Designing a minibinder against a Bosea response regulator domain

A methionine sits amid isoleucines and acidic residues on a helix of this target, giving the site an oily patch with negatively charged edges. The target is a response regulatory domain-containing protein from an unclassified Bosea, and the sequence may cover just one of its domains.

Target sequence: MDGPTGGPRVLILEDEAIIAMDVEGILTDAGFDVMATVASCAAAMDWLVADRVDVALLDLDLLDGSSDLVARRLNDLGIPFVVFSGSSQKNETIHPVFLTGGWLEKPSPAERIVAAVRQAVLPEPVA

Starting binder, 63 residues: SLEKEKIKLKLLEKYLFLREERIIYGEMAKSGEISPEEYDDFLEINKKIRKELRDEYYSIFFN

This is the structural model for those sequences.
């Protein structure tokens, strides 16, 4: 649960550098420890072999395609995730693995990004 | 387009500057060179500027 700063450790999967840096700043300001930002599924998979995080924020598509296999790996490792997608395809069938995580549409206010990631890390919300 | 690529590069440069600035001020706060209040003031300004850059990016590239 603890990173170098003492906050929850985050892995960001995002292939657009500006978005990645913006989200990194948002989460860092909110007390999260952003361990890495990766732009491909391959880099994410390599990173997850070598180290651990408490939560991941992932785009549906990265440089090397859909992130569904990374989401499956995160589930296998017991790491919650939030999808951060530019698509608002509410009527489209999404890969079932993405339904096991949170969902956030681009663009999103910083507060909503923080809330979604914090919710993913926390135990069941109180009524 | 080439014009949009130039805009992205300028925005990225500004984001990198804000990130570097935050690292420097963080070290100054750790060393006591600035007070906790001065550091908090800096963080608020840094966050406001980043929000302006975020709004600009999305208005151009997600509009």
């Amino acid at each position: 649960m603890d990173g170098p700063t003492g906050g929850p450790r985050v892995l960001i999967l995002e292939d657009e550098a500006i978005i990645a840096m913006d989200v990194e700043g948002i989460l860092t300001d909110a007390g999260f420890d952003v361990m890495a930002t990766v732009a491909s599924c391959a880099a994410a998979m390599d990173w997850l072999v070598a180290d651990r995080v408490d939560v991941a924020l992932l785009d549906l598509d990265l440089l090397d395609g859909s992130s569904d296999l990374v989401a499956r790996r995160l589930n296998d490792l017991g790491i919650p995730f939030v999808v951060f997608s530019g698509s608002s395809q509410k009527n489209e069938t999404i890969h079932p693995v993405f339904l096991t995580g949170g969902w956030l549409e681009k663009p999103s206010p910083a507060e909503r990004i923080v809330a979604a990631v914090r919710q993913a890390v926390l135990p069941e919300p109180v009524a | 387009s080439l014009e949009k690529e130039k805009i992205k590069l300028k925005l990225l440069e500004k984001y990198l500057f804000l990130r570097e600035e935050r690292i420097i001020y963080g070290e100054m706060a750790k060393s006591g060179e600035i007070s906790p209040e001065e550091y908090d003031d800096f963080l608020e300004i840094n966050k406001k500027i980043r929000k302006e850059l975020r709004d600009e990016y999305y208005s151009i590239f997600f509009n």

That methionine is the target's Met21, with Ile18 and Ile19 nearby. Its acidic neighbours are Glu16, Asp22, Glu24 and Asp29, and a separate target loop contributes Lys106 and Pro107. The binder meets this surface with two helices and a short tail.

Structures and outcomes here are all computed, and none has been confirmed by experiment. In each trial, a script makes one substitution in the running best, and the variant is compared with that design.

Q: What happens on changing arginine 22 to lysine in the binder's first helix?

A: The variant scores above the start and becomes the running best. Lys22 keeps the salt bridge to the target's Asp29 and forms a hydrogen bond with target Thr28, which arginine only leaned against. That bond may help, while the positive charge still complements the acid.

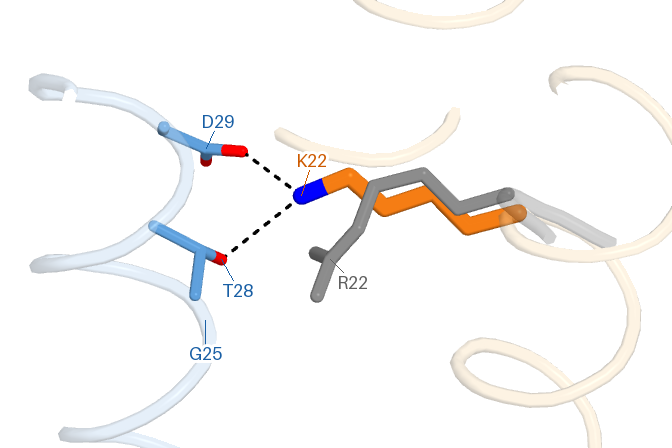
Arginine 22 to lysine near target Thr28 and Asp29, with the old side chain gray, the new one orange and target residues blue. Dashes in these pictures mark polar contacts in a single prediction; only those that persist from model to model count as bonds in the text.

Q: What about phenylalanine 62 to isoleucine, in the binder's tail?

A: This is a large predicted loss. Phe62 rests against the target's Ile19 and Lys106, whereas isoleucine only grazes Lys106. A side chain that branches so close to the backbone probably lacks the reach or shape to lie along this surface.

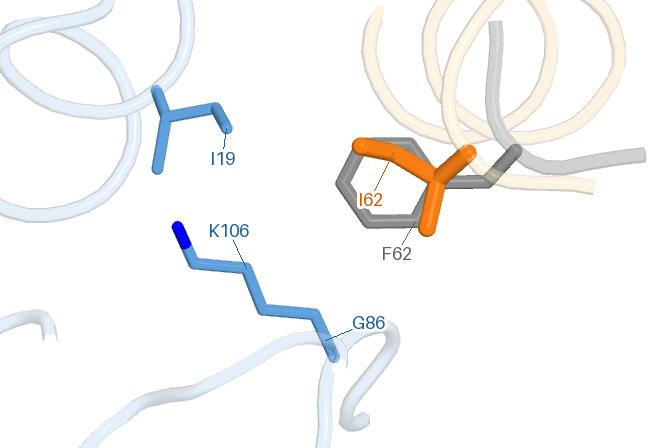
Phenylalanine 62 to isoleucine, with target Ile19 and Lys106.

Q: How does arginine 50 to lysine fare in the second helix?

A: It scores far below the running best. Arg50 forms a salt bridge with the target's Asp29, but lysine finds no lasting partner. Charge alone seems insufficient here, and arginine's longer reach and broad, forked tip may be needed.

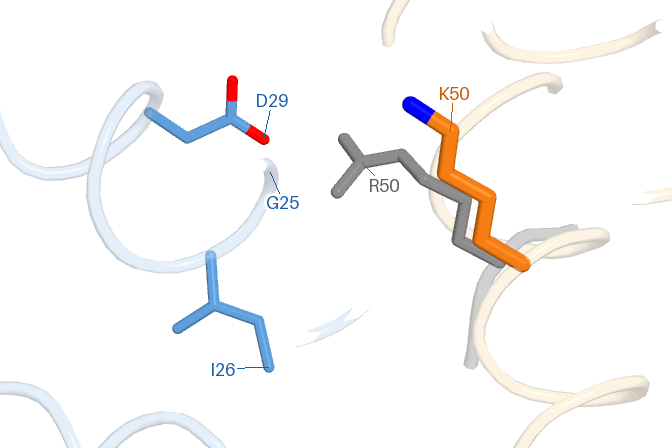
Arginine 50 to lysine, with target Gly25, Ile26 and Asp29.

Q: What comes of lysine 8 to tyrosine, early in the first helix?

A: It is predicted to stabilize the complex and is carried forward. Tyr8 trades lysine's salt bridge with target Glu16 for a hydrogen bond, and still lies against Glu16 and Ile18. A ring with a polar tip plausibly suits this border between acid and hydrocarbon. The binder's Tyr58 also picks up contact with target Ile19.

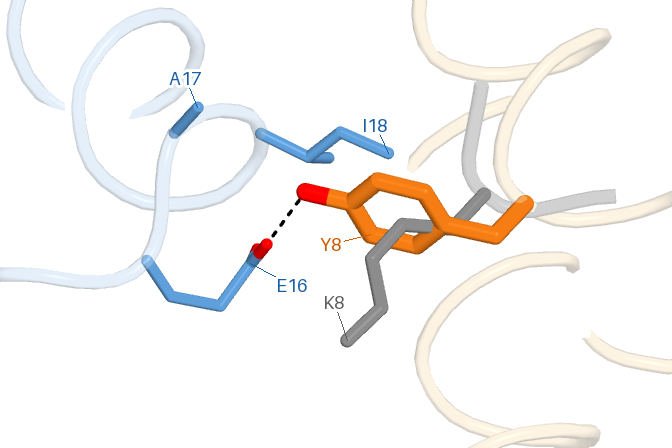
Lysine 8 to tyrosine, with target Glu16 and Ile18.

Q: And tyrosine 57 to asparagine, in the second helix?

A: The result is a predicted loss. Tyr57 covers the target's Glu16, Ile18 and Ile19 and hydrogen-bonds to Glu16, while the small, polar asparagine holds none of them. The binder's Leu11 and Phe61 now touch Ile18, but apparently cannot make up for the missing ring.

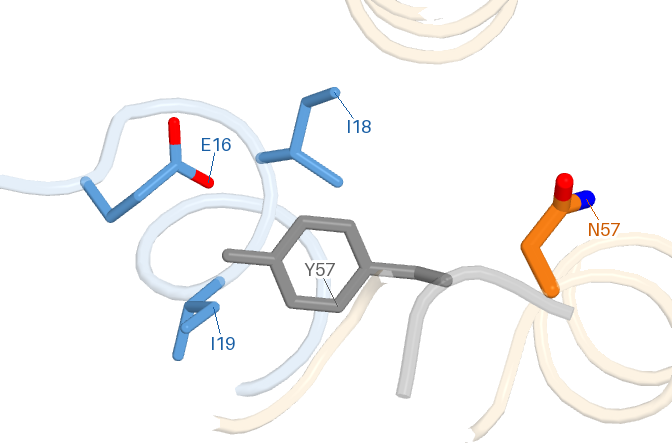
Tyrosine 57 to asparagine, with target Glu16, Ile18 and Ile19.

Q: What does lysine 10 to glutamate do in the first helix?

A: It scores about level, so Lys10 stays. Neither side chain makes lasting contact with the target, which probably explains why the charge can be reversed. The binder's Tyr58 slips off target Ile19 and Lys106 without evident cost.

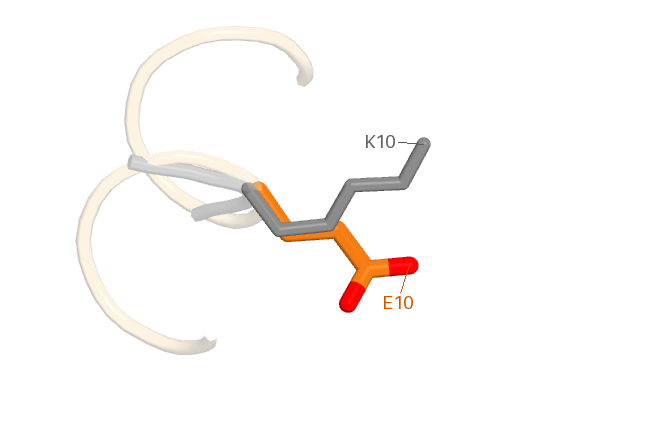
Lysine 10 to glutamate, with no target residue close enough to draw.

Q: How does tyrosine 15 to aspartate turn out, midway along the first helix?

A: It is predicted to destabilize the complex severely. Tyr15 lies across the target's Ile18, Met21 and Asp22, with a hydrogen bond to Asp22. The variant cannot be placed on the target with confidence, so any explanation is tentative. Aspartate would remove nonpolar cover and bring a negative charge near another.

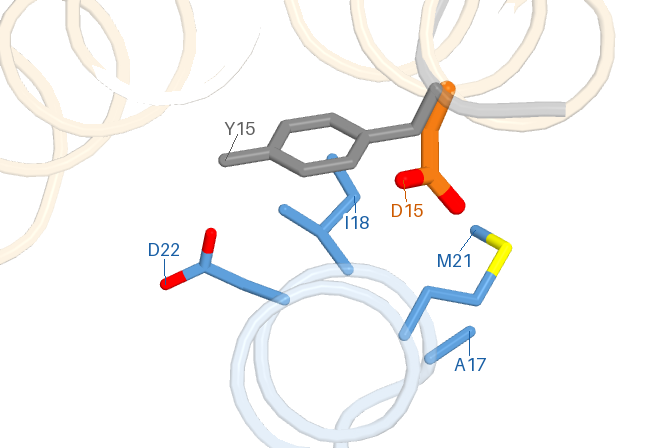
Tyrosine 15 to aspartate, laid onto the earlier design's pose, with target Ile18, Met21 and Asp22.

Q: What follows from tyrosine 58 to phenylalanine, late in the second helix?

A: There is little predicted change, and Tyr58 remains. Tyrosine touches the target's Ile19, Lys106 and Pro107, and phenylalanine keeps Ile19 and Pro107. The hydroxyl and the Lys106 contact both look dispensable.

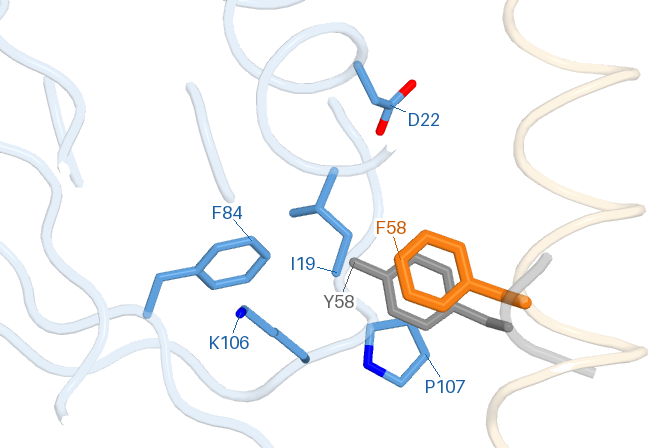
Tyrosine 58 to phenylalanine, with target Ile19, Lys106 and Pro107.

Q: What is the effect of phenylalanine 62 to tyrosine?

A: The two score about the same, and Phe62 is retained. Either ring rests on the target's Ile19 and Lys106, so the added hydroxyl seems to be tolerated without contributing much.

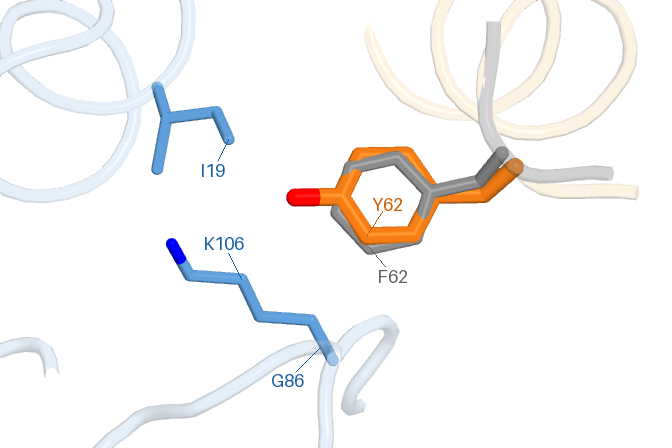
Phenylalanine 62 to tyrosine, with target Ile19 and Lys106.

Q: What about arginine 19 to asparagine, in the first helix?

A: The variant scores far below the running best. Arg19 lies against the target's Met21 and forms a salt bridge with Glu24. Asparagine, short and neutral, only brushes Met21. The binder's Lys22 also loses its bond to target Thr28, and Arg50 its bridge to target Asp29, suggesting that Arg19 helps seat this whole end of the interface.

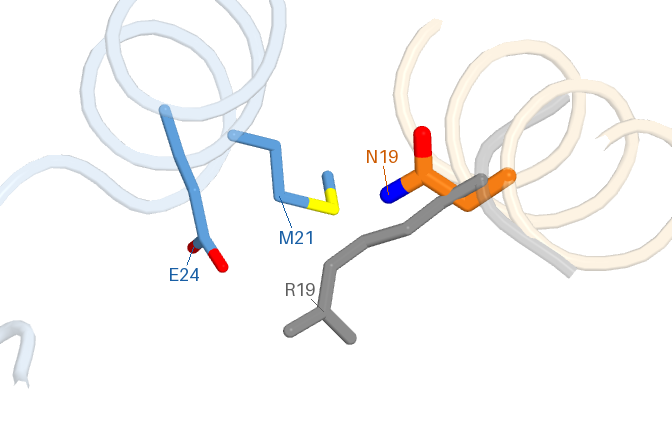
Arginine 19 to asparagine, with target Met21 and Glu24.

Q: How does lysine 47 to glutamate fare in the second helix?

A: It brings a predicted loss. Lys47 touches the target's Asp29, so glutamate puts like charges close together, and they probably repel. The binder's Tyr15 and Lys22 lose their hydrogen bonds to the target as well, although Arg50 gains a salt bridge to target Asp22.

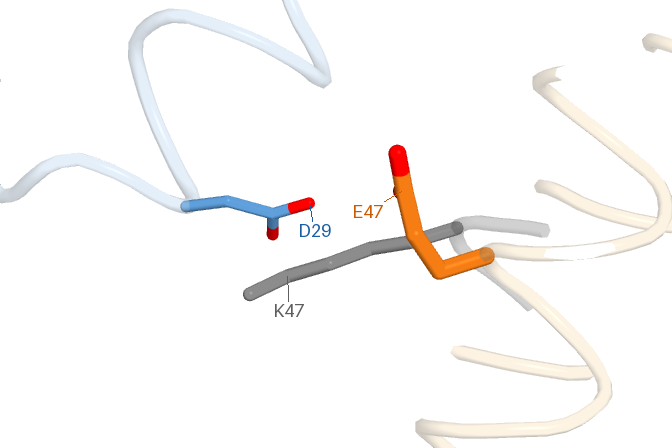
Lysine 47 to glutamate, with target Asp29.

Q: What happens with tyrosine 15 to methionine?

A: This is a predicted gain, and Met15 joins the running best. It keeps contact with the target's Ile18, Met21 and Asp22 but gives up the hydrogen bond, while the binder's Arg50 gains a salt bridge to Asp22. A flexible, nonpolar chain may fit the patch better and leave the acid free for arginine. Together with the aspartate trial, this suggests that nonpolar cover matters more here than hydrogen bonding.

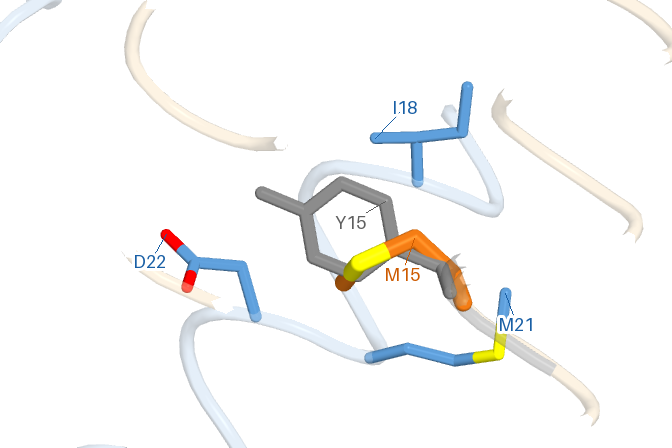
Tyrosine 15 to methionine, with target Ile18, Met21 and Asp22.

Q: And tyrosine 58 to arginine?

A: A large predicted loss follows. Arginine keeps target Pro107 and hydrogen-bonds to the backbone of Ser108, but leaves Ile19 and Lys106. The binder's Met15 also comes off target Ile18, and Arg50 loses its bridge to target Asp22. A charged chain seems a poor replacement for a ring beside these nonpolar residues and the positive Lys106.

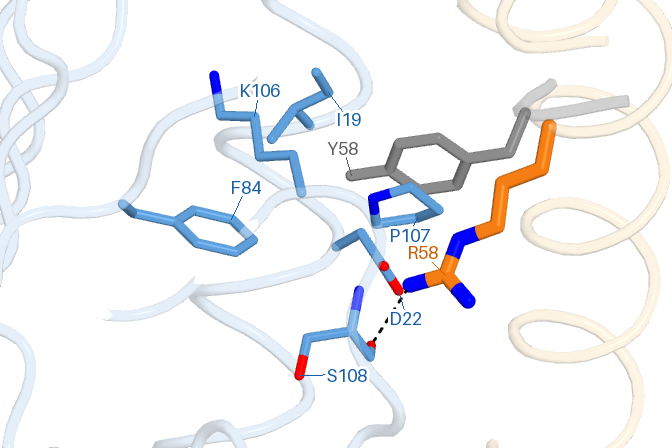
Tyrosine 58 to arginine, with target Ile19, Lys106, Pro107 and Ser108.

Q: What does lysine 22 to glutamine do?

A: It is predicted to destabilize the complex. Glutamine hydrogen-bonds to the target's Asp29, but lysine's salt bridge and its bond to target Thr28 are gone, as is the bridge from binder Arg50 to target Asp22. A neutral partner appears to serve Asp29 less well than a charged one.

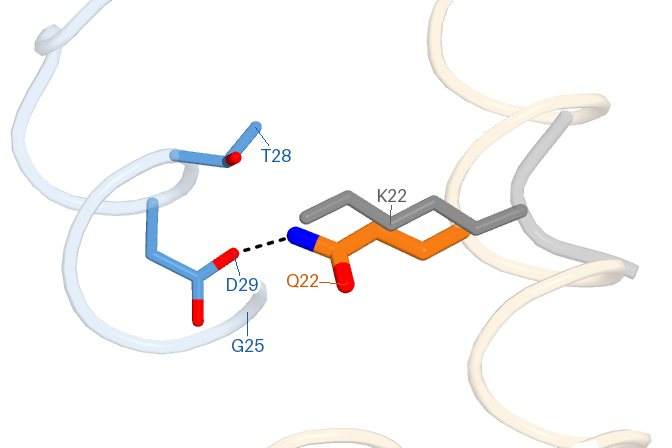
Lysine 22 to glutamine, with target Thr28 and Asp29.

Q: How does reverting lysine 22 to arginine turn out?

A: It scores roughly even, so Lys22 stays. Arginine keeps the salt bridge to target Asp29 and rests against Thr28 without the hydrogen bond. The contacts do not explain why lysine's earlier advantage disappears, but its bond to Thr28 now looks optional.

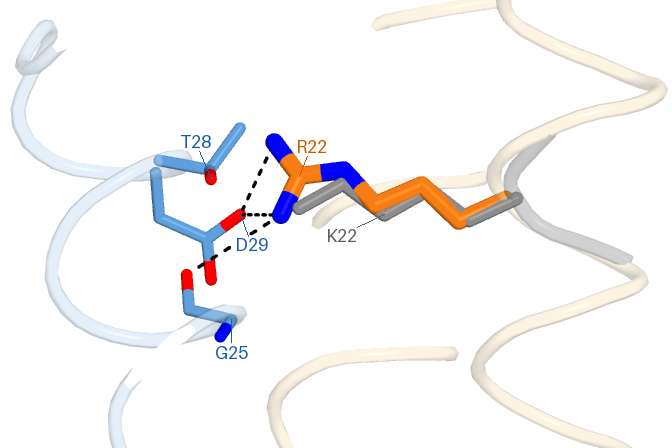
Lysine 22 to arginine, with target Thr28 and Asp29.

Q: What comes of phenylalanine 62 to methionine?

A: The prediction hardly moves, and Phe62 stays. In the current running best, it rests only on the target's Lys106, and methionine does likewise. A ring therefore seems unnecessary, provided the side chain can extend along that lysine, as isoleucine apparently cannot.

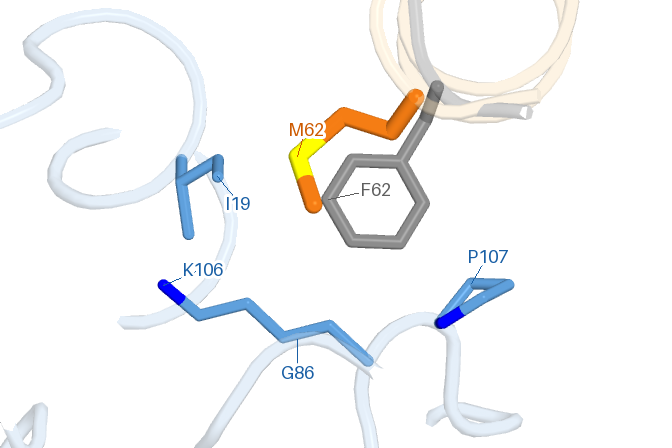
Phenylalanine 62 to methionine, with target Ile19 and Lys106.

Q: What about leucine 12 to isoleucine, in the first helix?

A: The outcome is neutral, leaving Leu12 in place. Both side chains touch the target's Ile18, and the binder's Leu11 joins them there in the variant. This spot seems to accept either shape of hydrocarbon.

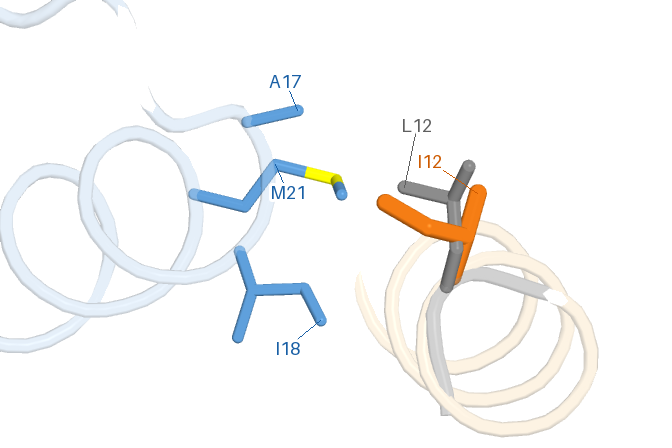
Leucine 12 to isoleucine, with target Ile18.

Q: How does tyrosine 58 to methionine fare?

A: It scores below the running best. Methionine holds on to the target's Pro107 but loses Ile19 and Lys106. Since phenylalanine is tolerated and arginine is not, a broad aromatic face probably matters here. The Ile19 contact alone cannot explain it, because other variants lose it at no evident cost.

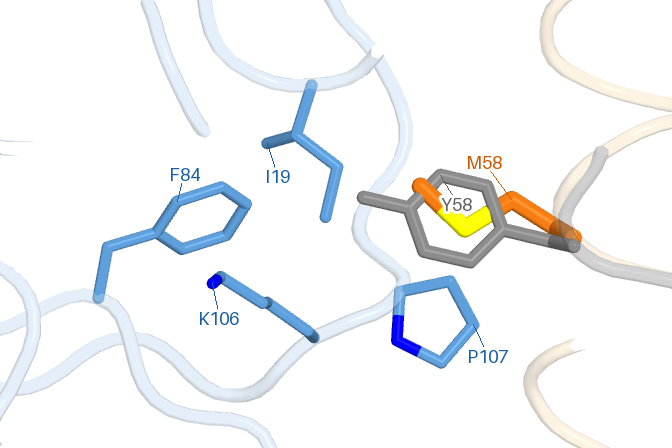
Tyrosine 58 to methionine, with target Ile19, Lys106 and Pro107.

Q: What is the effect of lysine 22 to phenylalanine?

A: The substitution gives a predicted loss. The ring leans on the target's Thr28 but offers nothing to Asp29, and binder Arg50 again loses its bridge to target Asp22. Both neutral replacements fall short of lysine while arginine keeps pace, which points to positive charge as the requirement.

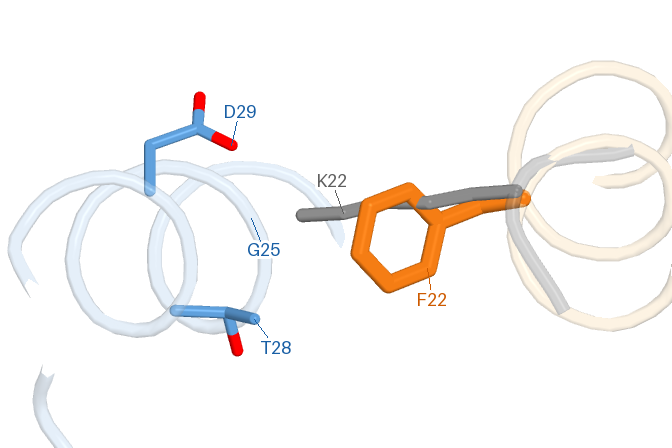
Lysine 22 to phenylalanine, with target Thr28 and Asp29.

The best design overall carries arginine 22 to lysine, lysine 8 to tyrosine and tyrosine 15 to methionine. It scores far above the start, and its interface is predicted with confidence.

Final binder: SLEKEKIYLKLLEKMLFLREEKIIYGEMAKSGEISPEEYDDFLEINKKIRKELRDEYYSIFFN

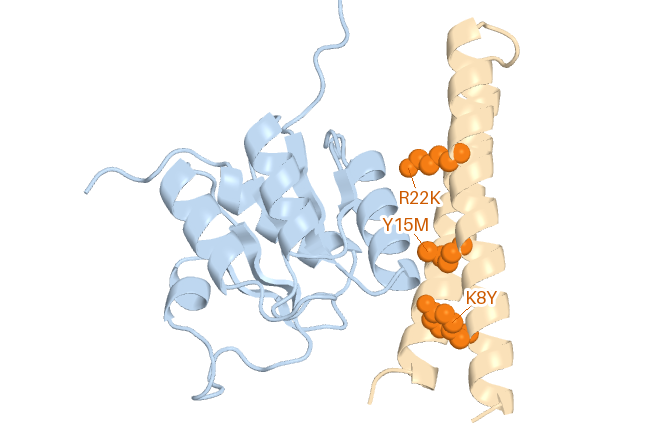
The final complex, with the target pale blue, the binder pale orange and the side chains that differ from the start as orange spheres.

The predictions favor a binder that covers the target's oily patch and meets its acids with positive side chains. Around target Ile18 and Met21, that means methionine at binder position 15, leucine or isoleucine at 12, and the untested Leu16. Tyrosines at binder positions 8 and 57 suit the border between target Glu16 and the isoleucines. Position 58 prefers an aromatic ring against target Pro107, while 62 accepts phenylalanine, tyrosine or methionine along target Lys106.

For the acids, the predictions favor binder Arg19 facing target Glu24, lysine or arginine at 22 facing target Asp29, and Arg50 reaching both Asp22 and Asp29. Binder Arg54 also pairs with target Asp22, though it is never varied. The choices to avoid in the binder are acidic residues at 15 or 47, asparagine at 19 or 57, neutral residues at 22, lysine at 50, arginine or methionine at 58, and isoleucine at 62.